Designing a minibinder against a DUF4274 protein

The target was a DUF4274 domain-containing protein from Taibaiella: MSVTDMDATDRETDLRKKIAAVRQLKSDIALMKLMHGYDWNEGFEIPLTVITHRRCDLGLALFLFWRRHEVQQYYREKVHIGDDYQLAFCKTLINGLLKGAYQPGNNKYDTGCYGAHLAPEGSAVHELRALRTQRAQEHYPDPFLQPVL

The starting binder was: MSAAAEALLATFSGKQRERARRLLSADSLEEFAEALLEIVRGLTDEDEEAFERAGEPVFEEFLEAQRARRR

Modelled complex:
């Protein structure tokens, strides 16, 4: 008798409890802590819940966009590889960023773009940020590039 | 329409109620998630707890309907 052979209904019930617990989180910082430590092998149900959460701020949305190659690939190529939750996550996050659905909050996220003027002229940081901004603008519109500082 | 759906609609008026109708009529995870994001973008602090209460049964009904479609 192995406890590793869980009924599919039991796994769904456990996932539903986790989703409900995420919905009870009350701050953008709590959502970021969850996603920073998230094991993505567990799927996209929790991430989808996070990006549709009232407290998901712009810094968290940017963190998720830039953390997941699947999102960037979907944006550039419109190729769906994962399940329905992965598709919904990618589409919703991208559209939310493009439409301005996420507002600055307590989570900071440095895209590495813009803000070159905050570093000394001639410094490596100044030059790197200016170059990165120029190159990123070839592929991505400003909603993906403006940092939350 | 279910009692959960009626309770969610009763939570809101105006544009938020129309967004809730869109949520309730969603046929896919993408449509549901986009409608939900629009609701939460417009959500006031005063309505937050009422939305959490009324929304939970709606989320469960949607997930159950999606599971039934996969069979």
């Amino acid at each position: 008798m192995s406890v590793t052979d869980m009924d599919a209904t039991d796994r769904e019930t456990d996932l539903r409890k986790k989703i409900a617990a995420v919905r009870q989180l009350k701050s953008d910082i709590a959502l970021m802590k969850l996603m920073h430590g998230y094991d993505w092998n567990e799927g996209f149900e929790i991430p989808l819940t996070v990006i549709t959460h009232r407290r998901c701020d712009l810094g968290l949305a940017l963190f998720l966009f830039w953390r997941r190659h699947e999102v960037q690939q979907y944006y550039r190529e419109k190729v769906h590889i994962g399940d329905d939750y992965q598709l919904a996550f990618c589409k919703t996050l991208i559209n939310g960023l493009l439409k301005g659905a996420y507002q600055p909050g307590n989570n900071k996220y440095d895209t590495g773009c813009y803000g070159a003027h905050l570093a000394p002229e001639g410094s490596a940081v100044h030059e790197l940020r200016a170059l990165r901004t120029q190159r990123a603008q070839e592929h991505y519109p400003d909603p993906f590039l403006q940092p939350v500082l | 329409m279910s009692a959960a759906a009626e309770a969610l609609l009763a939570t809101f008026s105006g544009k938020q109620r129309e967004r809730a109708r869109r949520l309730l009529s969603a046929d896919s995870l993408e449509e549901f998630a986009e409608a939900l994001l629009e609701i939460v973008r417009g959500l006031t602090d005063e309505d937050e707890e009422a939305f959490e209460r009324a929304g939970e049964p709606v989320f469960e009904e949607f997930l159950e309907a999606q599971r039934a479609r996969r069979r």

All structures were computer models, and effects on binding were predicted from them, not measured.

The first design combined E48Y/R67Y in the binder's fourth helix. E48 had formed salt bridges with target R54 and R55, and R67 with target E12. Predicted affinity decreased. The tyrosines lay against target R54, E12 and R16, but these neutral rings probably could not compensate for the lost charge pairs.

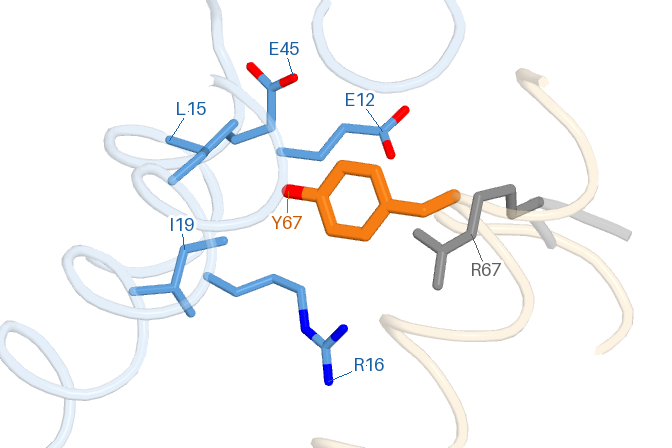
R67Y near target E12 and R16, with the old side chain gray, the new one orange and target residues blue. Only one of the repeated predictions is pictured each time, with dashes for its possible hydrogen bonds; only those that persist from model to model count as bonds in the text.

Again from the starting binder, E34L/L36Y altered the third helix, where E34 hydrogen-bonded to target N95 and paired with K99, and L36 touched target T52. The pair was predicted to impair binding. Y36 still met T52, while L34 rested on target T92 and N95. Losing the glutamate's polar bonds may have outweighed the added packing.

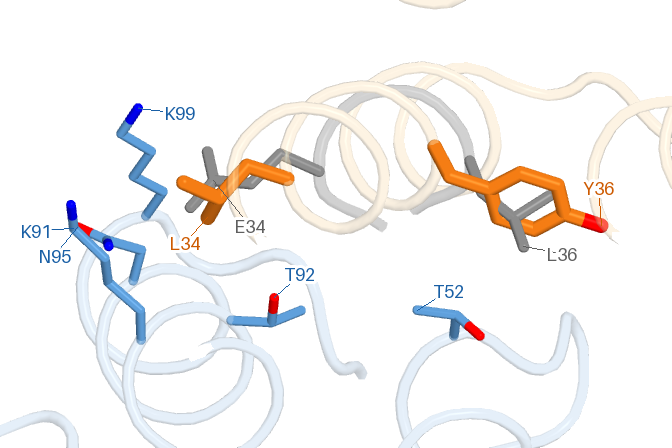
E34L/L36Y with target T52, T92, N95 and K99.

L29F/E52K changed a leucine lying against target D84 and Y85 and a glutamate paired with target K26. Predicted affinity fell sharply. F29 kept the same neighbors, but K52 placed a positive charge beside K26. Repulsion is a plausible cause, although the larger ring may also have contributed.

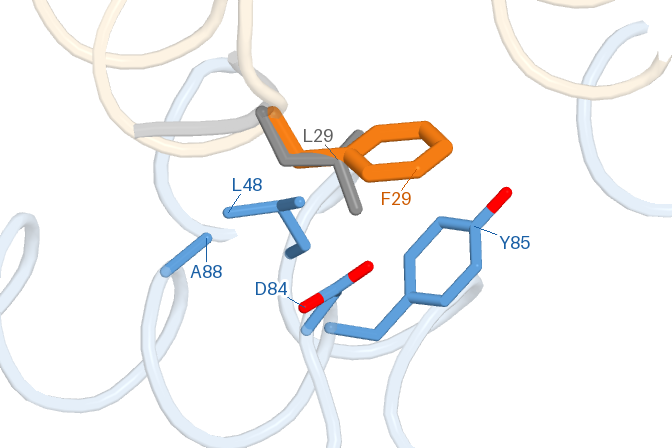
L29F with target L48, D84, Y85 and A88.

In A33W/R41L, the replaced residues had touched target T92 and A101, respectively. The mutations were predicted to impair binding severely, and no reliable complex emerged. Tryptophan may have been too bulky for the alanine's space, but its effect could not be separated from that of L41.

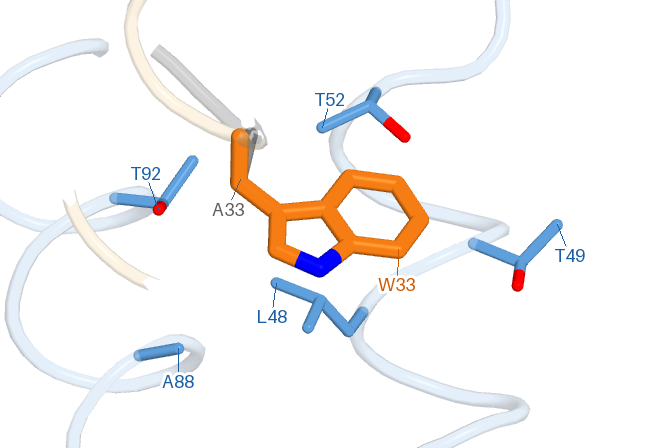
A33W with target L48, T52, A88 and T92.

A33S/E52I changed the same alanine beside target T92, along with the glutamate paired with target K26. Predicted affinity increased, making this the best design so far. S33 stayed against T92, and I52 only grazed target R23, Q24 and K26. Elsewhere, binder R70 gained a salt bridge to target D84, while binder E64 lost one to R16. These contacts did not clearly explain the gain.

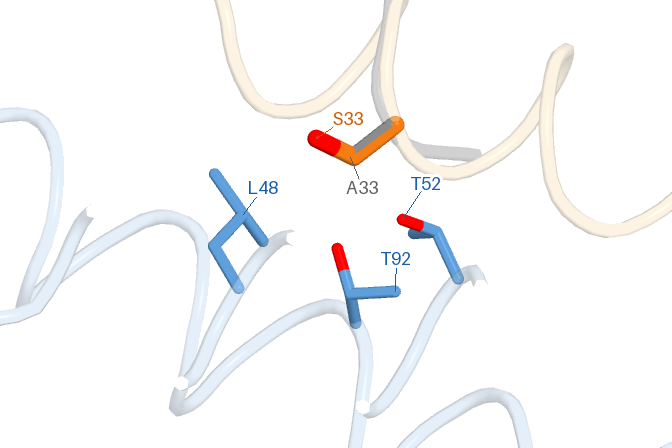
A33S with target L48, T52 and T92.

On this new background, L29V/E48M replaced the leucine against target D84 and Y85 and the glutamate bridging target R54 and R55. Predicted affinity dropped steeply. V29 touched target Y85 and A88, and M48 remained against R54 without a salt bridge. Binder R70 also lost D84. As with tyrosine earlier, removing the charge at binder position 48 was a likely cost.

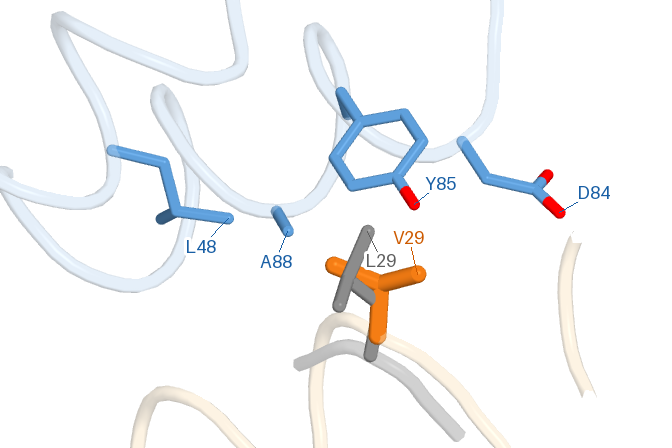
L29V with target L48, D84, Y85 and A88.

L37H/D45R/E56D involved a leucine against target A101 and Y102, and acids paired with target R54 and R23, respectively. Binding was predicted to be greatly impaired, with no dependable placement of the binder. Putting arginine near R54, or polar histidine into a hydrophobic contact, could each have been responsible.

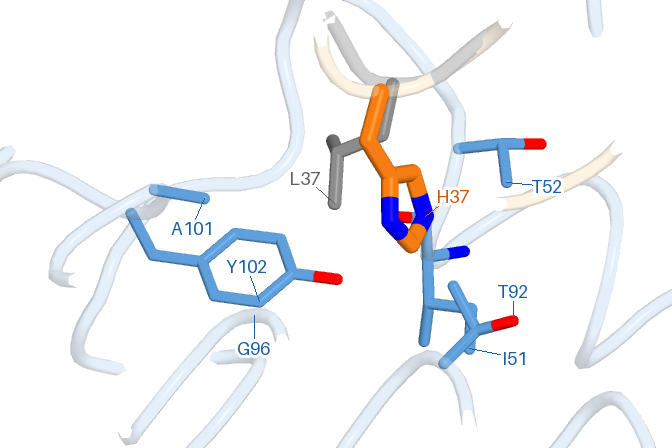
L37H, overlaid on the earlier design's pose, with target T52, T92, A101 and Y102.

E48Q/E56R/R70Q altered the binder's salt-bridge partners for target R54 and R55, R23, and D84, in that order. Predicted affinity decreased greatly, and the binding geometry was again uncertain. Neutralizing or reversing these charges probably undid the electrostatic match with the target.

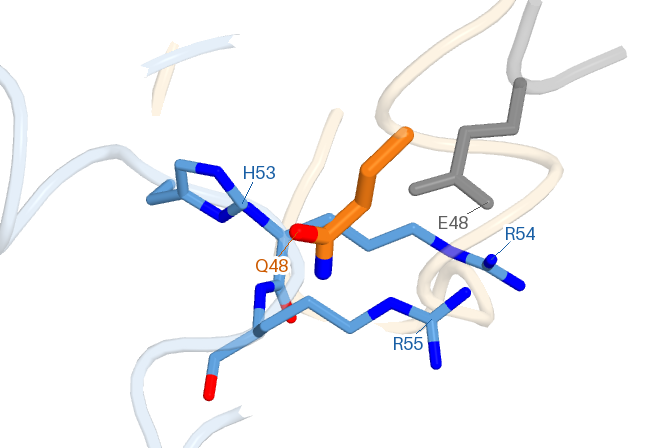
E48Q, overlaid on the earlier design's pose, with target H53, R54 and R55.

D45Y/F59R replaced the aspartate paired with target R54 and a phenylalanine resting on target R23. This was predicted to impair binding. Y45 merely brushed target R55, R59 lay against target I19, and binder L43 lost its backbone hydrogen bond to R54. A looser hold on the R54 loop offered one explanation.

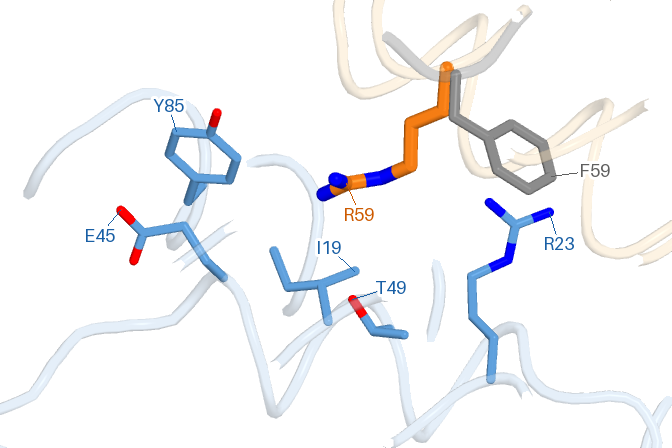
F59R with target I19, R23 and Y85.

E30V/V40T/R41Q modified the third helix. E30 had touched target A88 and paired with K91, V40 had touched target R54, and R41 had hydrogen-bonded to the target backbone at A101. The combination was predicted to improve binding and became the best design so far. V30 nestled against target L87, A88 and K91. T40 hydrogen-bonded to the target backbone at T52, and Q41 at H53 and C56. Threonine resembles valine in shape but adds a hydroxyl, so it plausibly gained a bond without crowding. No mutation could be credited individually.

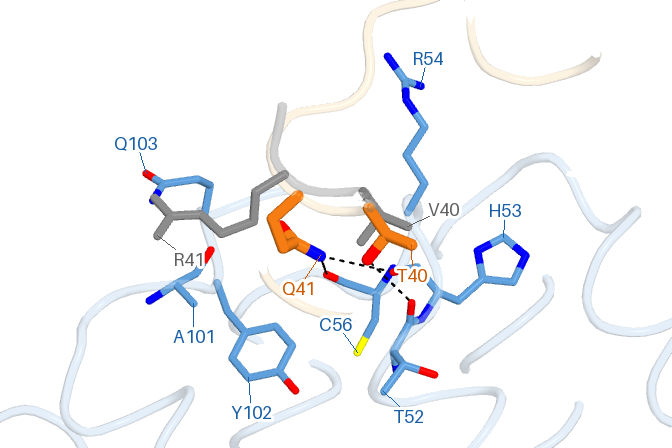
V40T/R41Q with target T52, H53, R54, C56 and A101.

From there, E38Q/I52L changed two peripheral residues, E38 skimming target K99 and I52 skimming target R23, Q24 and K26. Predicted affinity was essentially unchanged, and neither mutation was retained. L52 settled against R23, while Q38 had no persistent partner. These edge positions apparently tolerated conservative changes.

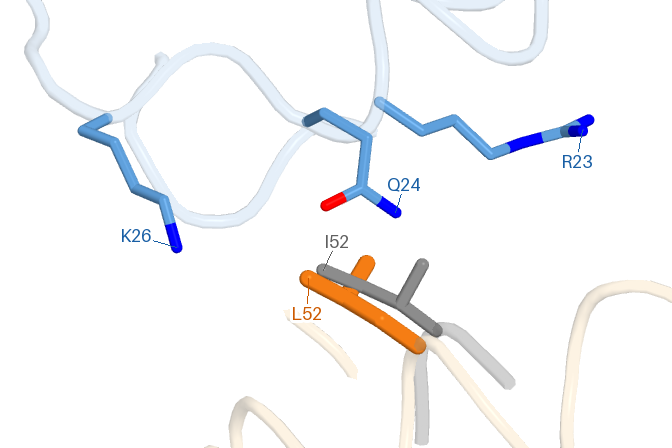
I52L with target R23, Q24 and K26.

V30W/S33D/I52M replaced the valine on target L87, A88 and K91, the serine on target T92, and the loosely engaged isoleucine. Predicted affinity fell drastically, and no credible bound arrangement was obtained. A large ring and a partly buried charge on adjacent helical turns may have disrupted the fit.

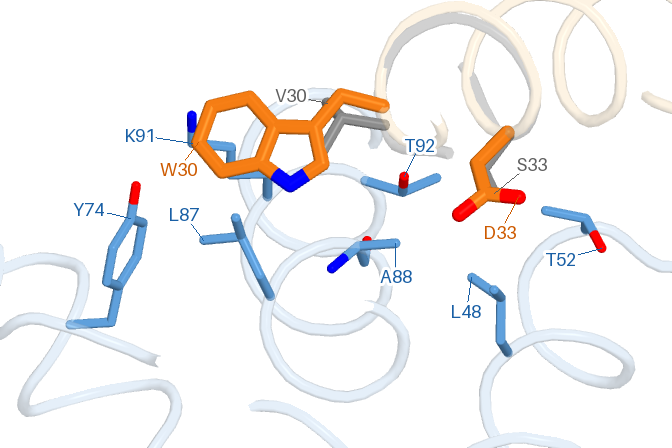
V30W/S33D, overlaid on the earlier design's pose, with target L48, L87, A88, K91 and T92.

V30A/L43F changed that valine again, together with the binder's loop leucine, which touched target R54 and bonded to it through the backbone. Predicted affinity decreased. F43 preserved both interactions, but A30 reached only target A88. Alanine was probably too short to cover that patch.

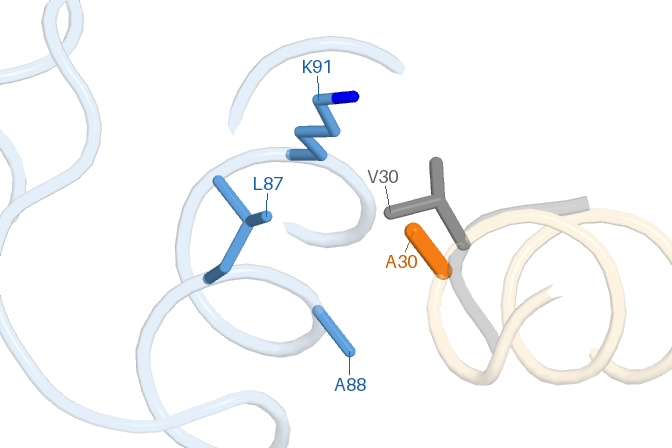
V30A with target L87, A88 and K91.

In S33A/E34Q/A35V, S33 and E34 had touched target T92, E34 had hydrogen-bonded to N95, and A35 had no lasting contact. The design was predicted to impair binding strongly. A33 met target L48 and T92, and V35 remained unengaged. Q34 kept T92 but lost N95, while binder Q41 lost its bonds to the target backbone. The missing hydrogen bonds may account for the decline.

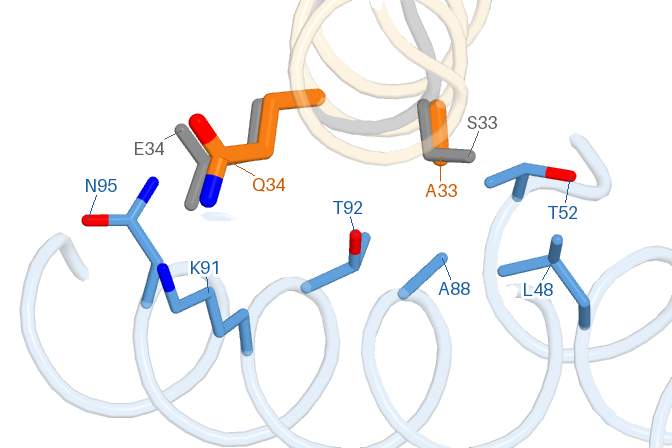
S33A/E34Q with target L48, T92 and N95.

E34N/L43Q/E60Q altered the glutamate bonded to target N95, the leucine on target R54, and a glutamate paired with target R16. Predicted affinity went down. N34 bonded to target T92 instead, Q43 maintained the R54 contacts, and Q60 exchanged its salt bridge for a hydrogen bond and packing. Neutral amides seemed to be poorer partners here than the glutamates.

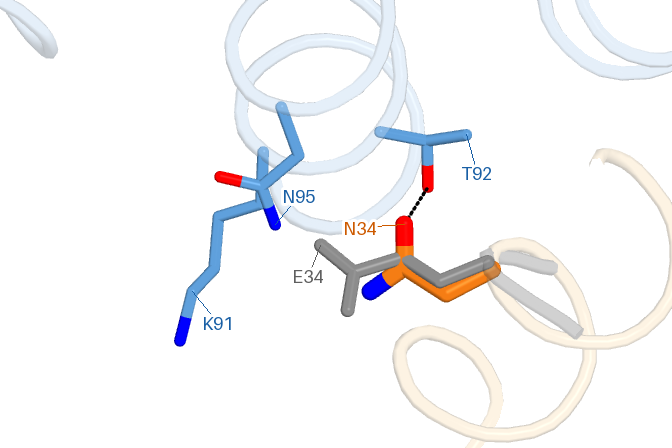
E34N with target K91, T92 and N95.

G55L/E61D changed two fourth-helix residues with no sustained target contact. The mutations were predicted to improve binding and were kept. L55 now lay against target R23, as did binder I52, although binder E56 and F59 lost R23 and binder E49 lost target K26. D61 still made no steady contact. Leucine was the likelier contributor, since it can cover arginine's aliphatic stem and favors a helix more than glycine does, but it was not tested alone.

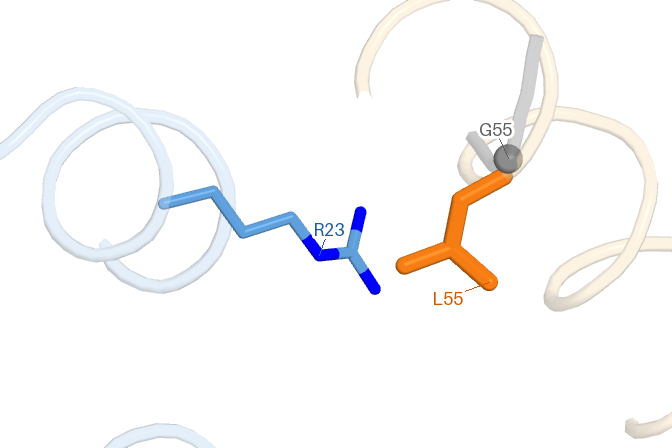
G55L with target R23.

Applied to that binder, L29I/T40K/I52E replaced the leucine on target L48, D84, Y85 and A88, the threonine bonded to target T52, and the isoleucine on target R23. Predicted affinity decreased markedly. I29 retained only Y85 and A88, and E52 scarcely reached R23. K40 still bonded to T52, but binder L37 lost target T52 and T92, and binder L55 lost R23. Poorer packing across both helices was the probable cause.

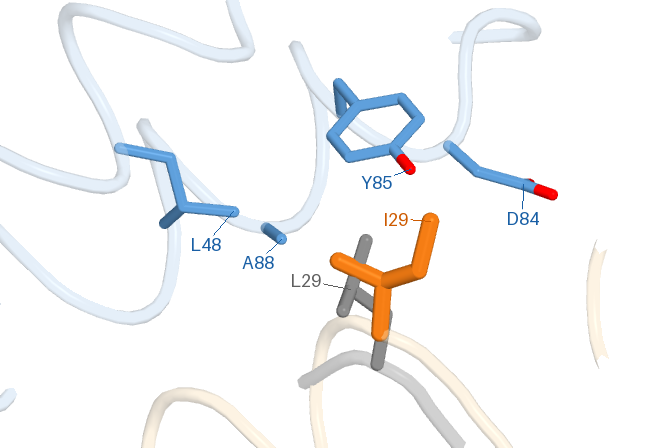
L29I with target L48, D84, Y85 and A88.

The best design overall carried E30V/A33S/V40T/R41Q/E52I/G55L/E61D. It had a confidently modelled interface and far higher predicted affinity than the starting binder.

Its sequence was: MSAAAEALLATFSGKQRERARRLLSADSLVEFSEALLEITQGLTDEDEEAFIRALEPVFEDFLEAQRARRR

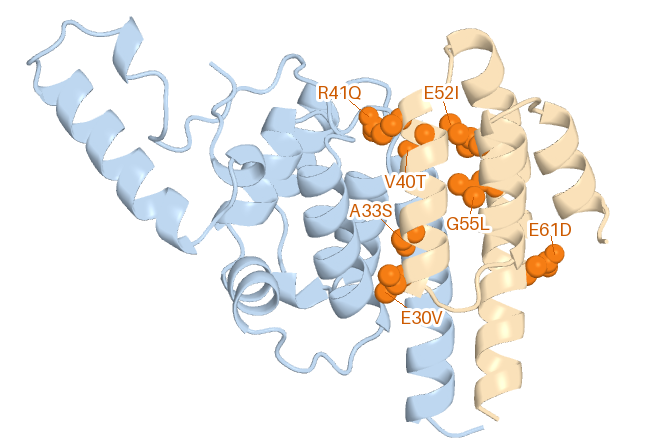
The final complex, with the target pale blue, the binder pale orange and side chains that differ from the start as orange spheres.

For this target, the predictions favored a closely fitting third helix. Binder L29 and V30 covered the target surface around Y85 and A88, a small residue at 33 faced T92, and L36 and L37 covered T52, with L37 extending to A101 and Y102. Binder E34, T40 and Q41 supplied hydrogen bonds to target N95 and the backbone at T52 and H53.

Along the fourth helix, the predictions favored aliphatic residues at binder positions 52 and 55 against target R23, with complementary charges on either side. Binder D45 and E48 paired with target R54 and R55, binder E60 with R16, and binder R67 and R70 with E12 and D84.

Because mutations came in groups, warnings about single positions remain inferences. The predictions argued against removing these charges, replacing binder L29 or E34, shrinking V30, placing tryptophan at 30 or 33, burying an acid at 33, and bringing positive side chains close to the target's arginines and lysines.